Designing a minibinder for a Hymenobacter protease

The target was a DUF922 domain-containing Zn-dependent protease from Hymenobacter, possibly one domain of it.

Target sequence: MKTFVVRSSSWIADHARTPYTLNHEQRHFDVVKLVVERFKQRIRQDTLSVDYYAGHLQHQYLKSYQEMNRLQEQYDGETGNGTNDAAQTRWNERITKELQALGVVQ

Starting binder: MSALERMVERILREARSLVSSPEGEILYRNFERRLREILRRAGGDERRARRQIAYLLAFFVELVSPDPELARLAFEIMRAS

Modelled complex:
């Protein structure tokens, strides 16, 4: 399915171009993007038969959704929902670095 | 039907229109299942449910197809919380 290959998303682009100082809510959507790109890269790396592919895709979707939920909870827990400035700075840097490593952002 | 349930049904209708492949059907069925779980577990905490819906919607849109209206809806759900 070729829709998994597209790396850009128009709906996040405006917020991804803003300064990230203290924009806690933008990081929530950056976490979504991070998990999606990890999922896309795992699916691209796999060679699948038609008979196996549907079950594998469903399994990877569920695992990626669970990963997204865990990261969202960790992010809010560590940043105190954005009230812990030091933790927020660490998370901003982590997310940016991981997105850059995946080739998603500049 | 509550406002939250009405929003979910709208989301499901619009998201179904993005599905054009067997892979998309698999992703859509999982999306619907997770979305309905959020409704079932909301327990009157609409703010948390709206945030979970926004993240799940963004996750689906990023996987299946960029849809500016669905992406805008996810941001509006977050801002309303």
């Amino acid at each position: 399915m070729k829709t998994f290959v597209v790396r850009s998303s128009s709906w996040i682009a405006d917020h991804a171009r803003t300064p990230y100082t203290l924009n806690h809510e933008q990081r929530h959507f950056d976490v979504v993007k991070l998990v999606v790109e990890r999922f896309k890269q795992r699916i691209r790396q796999d060679t699948l038969s038609v008979d196996y592919y549907a079950g594998h895709l469903q399994h990877q979707y569920l695992k990626s959704y669970q990963e997204m939920n865990r990261l969202q909870e960790q992010y809010d827990g560590e940043t105190g929902n954005g009230t812990n400035d030091a933790a927020q700075t660490r998370w901003n840097e982590r997310i940016t670095k991981e997105l850059q490593a995946l080739g998603v952002v500049q | 039907m509550s406002a939250l349930e009405r929003m979910v049904e709208r989301i499901l209708r619009e998201a179904r229109s993005l599905v054009s492949s067997p892979e998309g059907e698999i992703l859509y069925r999982n999306f619907e299942r997770r979305l309905r779980e959020i409704l079932r577990r909301a327990g009157g905490d609409e703010r948390r449910a709206r945030r979970q819906i926004a993240y799940l919607l963004a996750f689906f849109v990023e996987l299946v197809s960029p849809d500016p209206e669905l992406a805008r809806l996810a941001f509006e759900i977050m801002r309303a919380s």

Every structure and every effect on binding came from computational prediction, not measurement.

1. We began with Y55->D/F59->S, taking the starting binder as the reference. On its third helix, Y55 hydrogen-bonded to target H28 and touched M68 and Q72, while F59 lay against target V32, V36, Y61, S64 and Y65. The predicted interface was far less stable. No reliable pose emerged, probably because small polar groups could not fill the space of two aromatic rings.

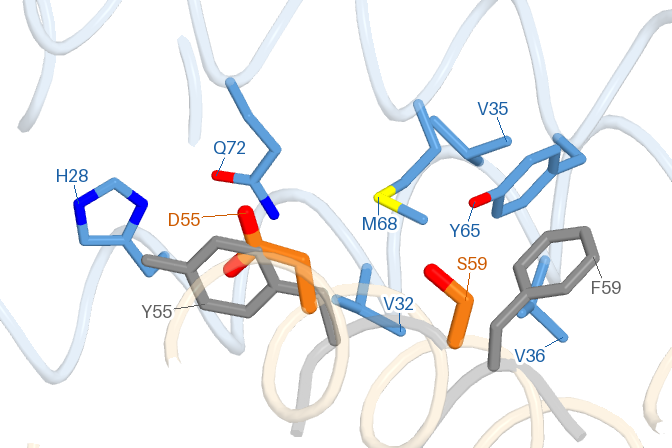
Y55->D/F59->S overlaid on the reference pose, with old side chains gray, new ones orange, and target residues including H28, V32 and Y65 blue. Only one of the repeated predictions is pictured each time, with dashes for its possible hydrogen bonds; the text follows the consensus of the predictions, so the two can differ.

2. L27->V/F31->V altered the second helix, where L27 contacted target L57 and Y61, and F31 grazed Y61. The prediction was unfavorable. V27 kept Y61 but lost L57, suggesting that valine was too short; V31 still only grazed Y61.

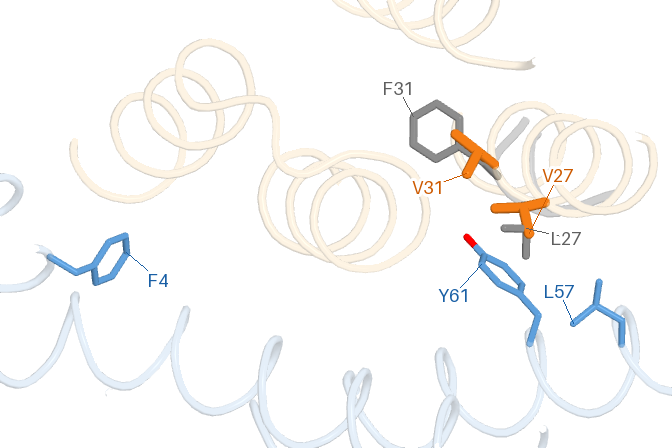
L27->V/F31->V near target F4, L57 and Y61.

3. Y55->D/A58->E/F59->Y revisited both aromatics and added A58, which sat against target F29 and V32. Predicted binding fell steeply. The binder found no dependable placement, plausibly because two acids now faced largely nonpolar surface. The tyrosine could not be judged separately.

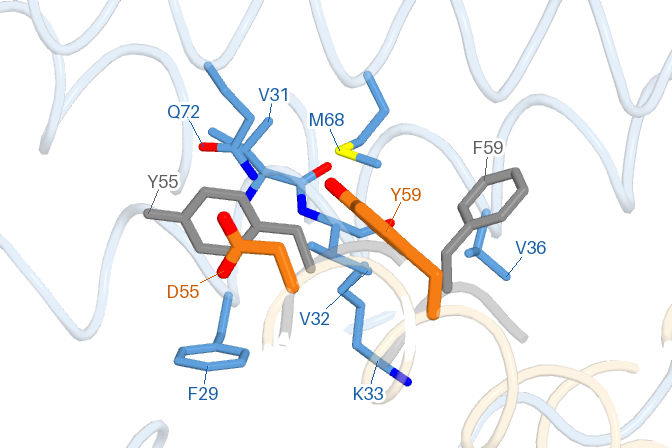
Y55->D/F59->Y overlaid on the reference pose near target F29, V32 and M68.

4. Next came Y55->P/E62->L/F75->R. Besides the Y55 contacts, this involved E62, which touched target V36 and made a backbone hydrogen bond to K40, and fourth-helix F75, which touched target W11, I12 and F29. The modelled interface was about as stable as before, and the reference stayed. In a shifted pose, P55 touched only target M68, R75 only F29, and L62 added F29. New binder contacts with target W11 perhaps offset the losses.

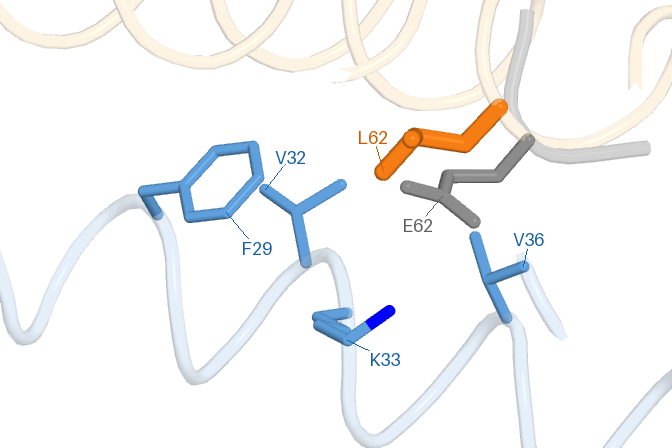
E62->L near target F29, V32 and V36, with the old binder overlaid on the new pose.

5. E23->P/F59->H changed F59 together with second-helix E23, which rested on target Y53 and L57. The computed effect was strongly unfavorable. No convincing complex formed. Histidine may have been too polar for the site of F59, or proline may have disturbed the helix.

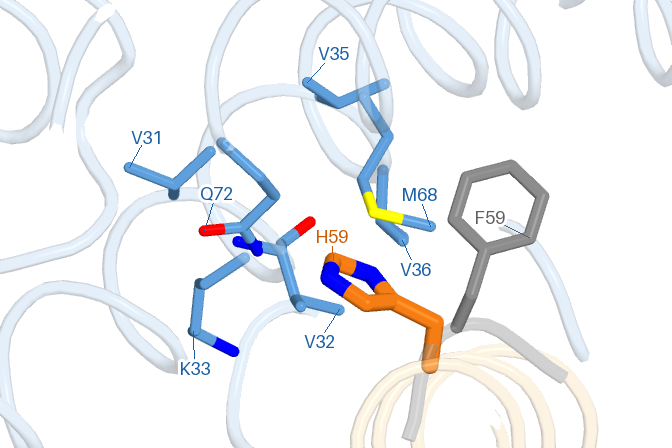
F59->H overlaid on the reference pose near target V32, V36 and M68.

6. In A74->M/F75->T, A74 had only brushed target F29, while F75 had covered W11, I12 and F29. Predicted binding moved neither up nor down, so we kept the reference. The pose shifted, neither new residue held a steady contact, and binder M78 left target F29. This stretch of helix seemed dispensable.

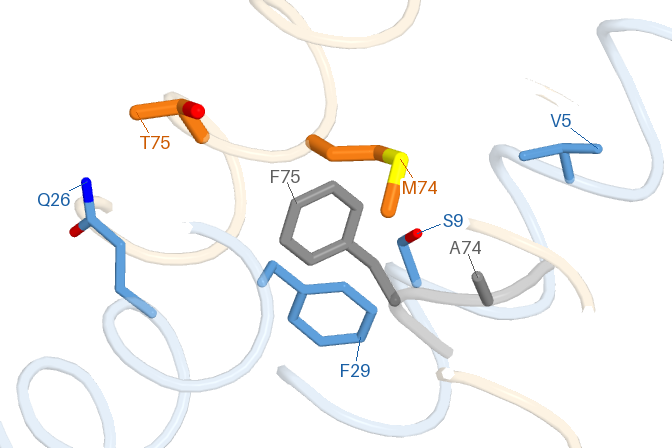
A74->M/F75->T near target V5, S9 and F29, with the old binder overlaid on the new pose.

7. F31->I/Y55->I/F59->K replaced the peripheral F31 and both third-helix aromatics, which spanned the target from H28 to Q72. The interface was predicted to be much less stable. Again no pose could be trusted. Burying a lysine among target valines and tyrosines was a likely cost, though it was not isolated.

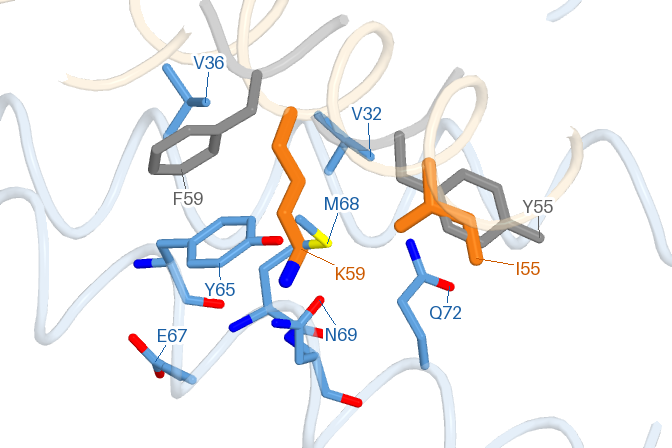
Y55->I/F59->K overlaid on the reference pose near target V32, Y65 and M68.

8. L27->F/I38->L returned to L27, on target L57 and Y61, and included I38, which skimmed target Y65. The prediction was favorable, and this design became the reference. F27 kept both contacts and reached target F39, while L38 remained marginal. The larger ring probably filled this hydrophobic patch better.

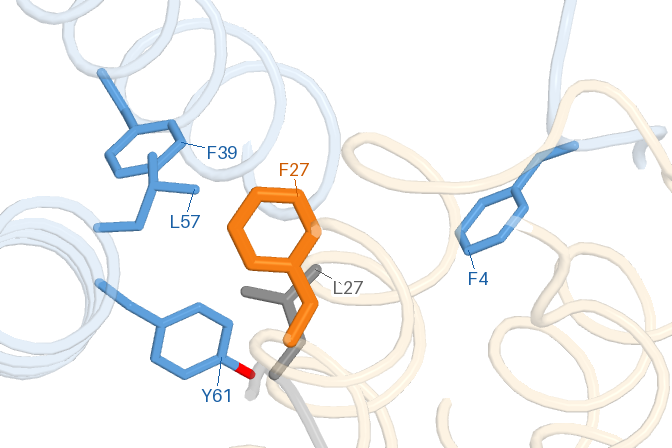
L27->F near target F39, L57 and Y61.

9. F59->M/L63->F/P66->L changed F59, now also touching target M68; L63, against target V36, F39 and Y61; and loop residue P66, against target M1. Predicted binding dropped sharply. The pose shifted: M59 lost target V36, F63 kept its partners, and L66 met F39 and K40. Binder E62 gained a salt bridge to target K33 but lost its backbone bond to K40. Reshaping the central side chains may have spoiled their fit.

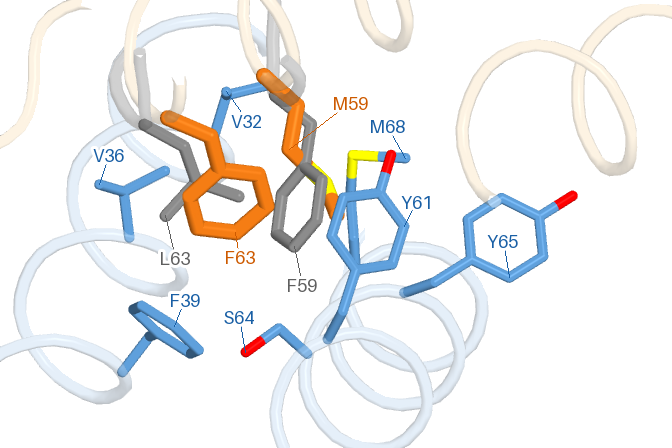
F59->M/L63->F near target V36, F39 and Y61.

10. F31->I/D67->V/P68->L involved little direct contact: F31 grazed target Y61, and D67 and P68, leading into the fourth helix, had no steady partners. The modelled interface was far less stable, with no credible pose. The contacts did not explain this; the binder's own turn may have been disrupted.

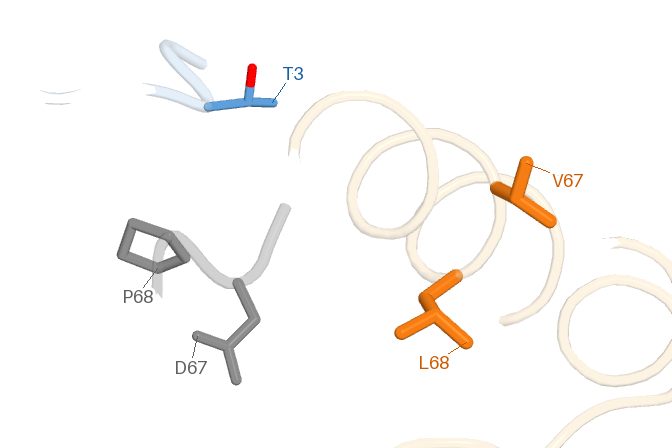
D67->V/P68->L overlaid on the reference pose near target T3.

11. In I26->W/F27->V, I26 had touched target A54, L57 and Q58, and F27 had touched F39, L57 and Y61. The computed effect was unfavorable. In a shifted pose, W26 hydrogen-bonded to target Q58 and met Y61 and L62, while V27 retained only Y61. Both left target L57, and valine again looked too small.

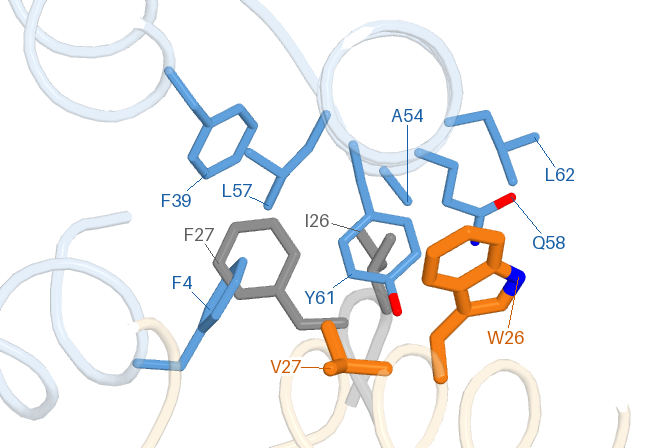
I26->W/F27->V near target L57, Q58 and Y61.

12. We then examined E23->V/R33->V/E62->Y. E23 touched target L57, R33 had no steady partner, and E62 engaged target V36 and K40. Predicted binding rose, making this the reference. V23 kept L57, V33 stayed free, and Y62 added target V32 and K33 to its existing contacts. The ring's broader coverage plausibly helped, although the pose also shifted, bringing binder E14 to target F4 and binder I26 to target Y53 while F27 left L57.

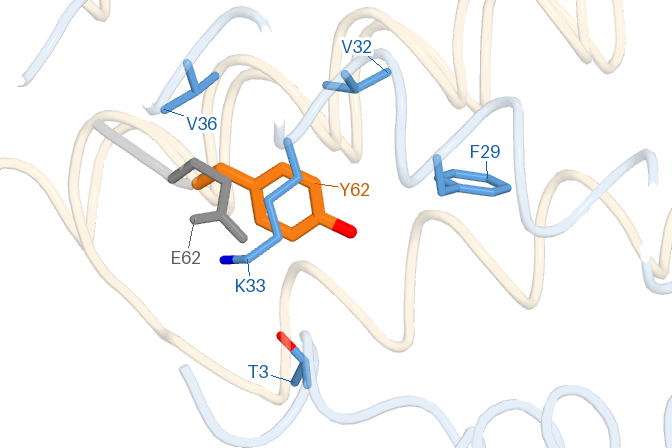
E62->Y near target V32, K33 and V36.

13. P22->A/L70->N replaced second-helix P22, which brushed target Y53, and fourth-helix L70, which had no steady contact. The predicted interface was less stable. N70 reached target F4, but A22 and binder I26 both lacked contact with target Y53. Proline may have helped position its helix there.

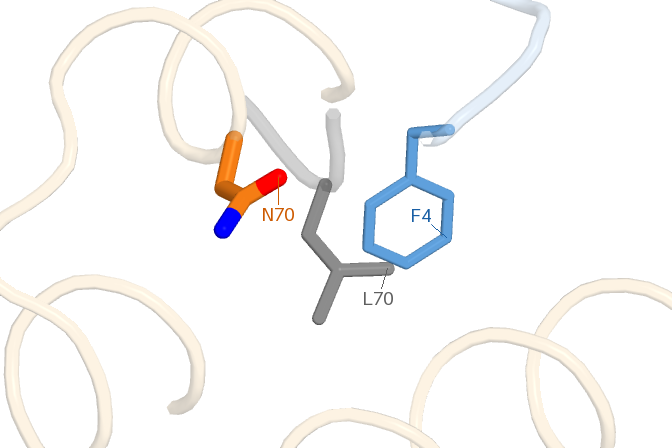
L70->N beside target F4.

14. P22->S/A54->V/E69->G changed P22 again, along with third-helix A54, which grazed target F29, and E69, which had no steady partner. The prediction was unfavorable. V54 settled against target F29, but the pose moved: binder I26 lost target Y53, E14 lost F4, and F59 lost V32. Either the missing proline or the bulkier valine could have displaced the binder.

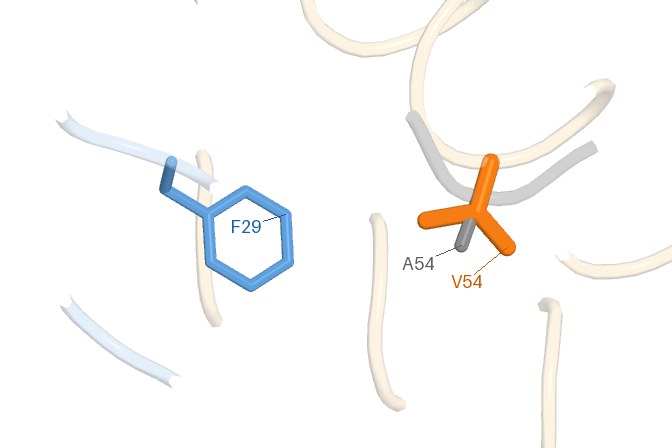
A54->V beside target F29.

15. L18->E/F75->R changed residues on the first and fourth helices, neither then in steady contact with the target. Predicted binding went up, and this became the reference. E18 lay against target M1 and F4, while R75 stayed free. Binder P22, I53 and A54 gained target Y53, W11 and H15, respectively, though F27 lost Y61 and Y55 lost its bond to H28. The benefit may have come from broader packing, with neither replacement isolated.

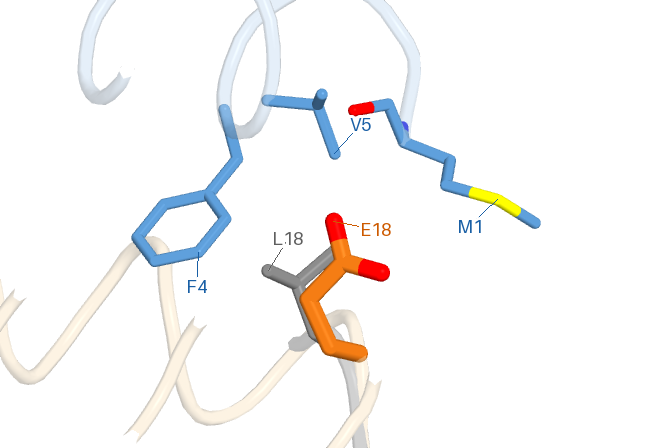
L18->E near target M1, F4 and V5.

16. F31->Y/L63->F paired the marginal F31 with L63, still against target V36, F39 and Y61. The modelled interface was far less stable. Y31 only grazed Y61, while F63, in a shifted pose, traded V36 and Y61 for K40 and I43. Binder E14 lost target F4 and its salt bridge to R7. As in design 9, phenylalanine may have been too bulky here.

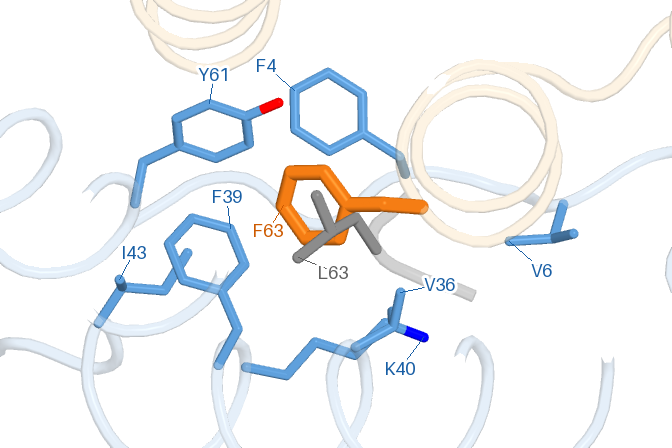
L63->F near target F39, K40 and I43.

Design 15 was the best overall, carrying L18->E/E23->V/L27->F/R33->V/I38->L/E62->Y/F75->R. Its interface was confidently modelled, and its predicted binding far exceeded that of the starting binder.

Final binder: MSALERMVERILREARSEVSSPVGEIFYRNFEVRLRELLRRAGGDERRARRQIAYLLAFFVYLVSPDPELARLAREIMRAS

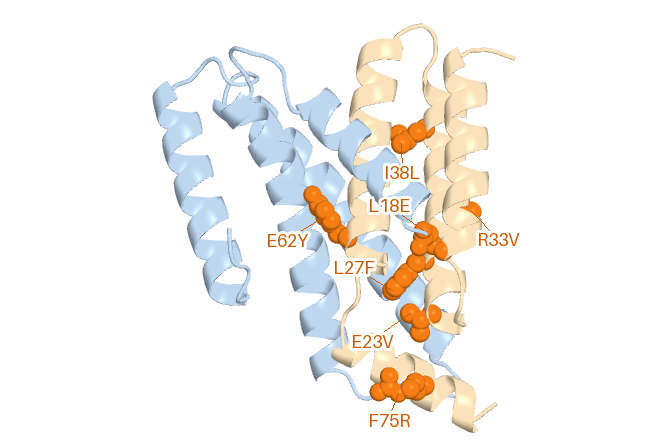
The final complex, with the target pale blue, the binder pale orange, and side chains differing from the start as orange spheres.

The predictions favored a hydrophobic third helix laid against target V32, V36, F39, Y61 and Y65. At its center, binder position 59 suited phenylalanine and 63 suited leucine. Every design replacing either fared far worse, though always alongside other replacements. Tyrosine at 62 extended this surface, and alanines at 54 and 58 fitted against target F29. Y55 contributed contacts but appeared replaceable, as did F75.

On the second helix, the predictions favored phenylalanine at 27, toward target F39, with P22 and I26 on target Y53. Salt bridges bordered the final interface, from binder E14, R51 and D67 to target R7, D76 and R44, respectively. They argued against polar or charged residues at 59, acids at 55 and 58, valine at 27, extra bulk at 63, and replacing P22 or the turn at 67 and 68.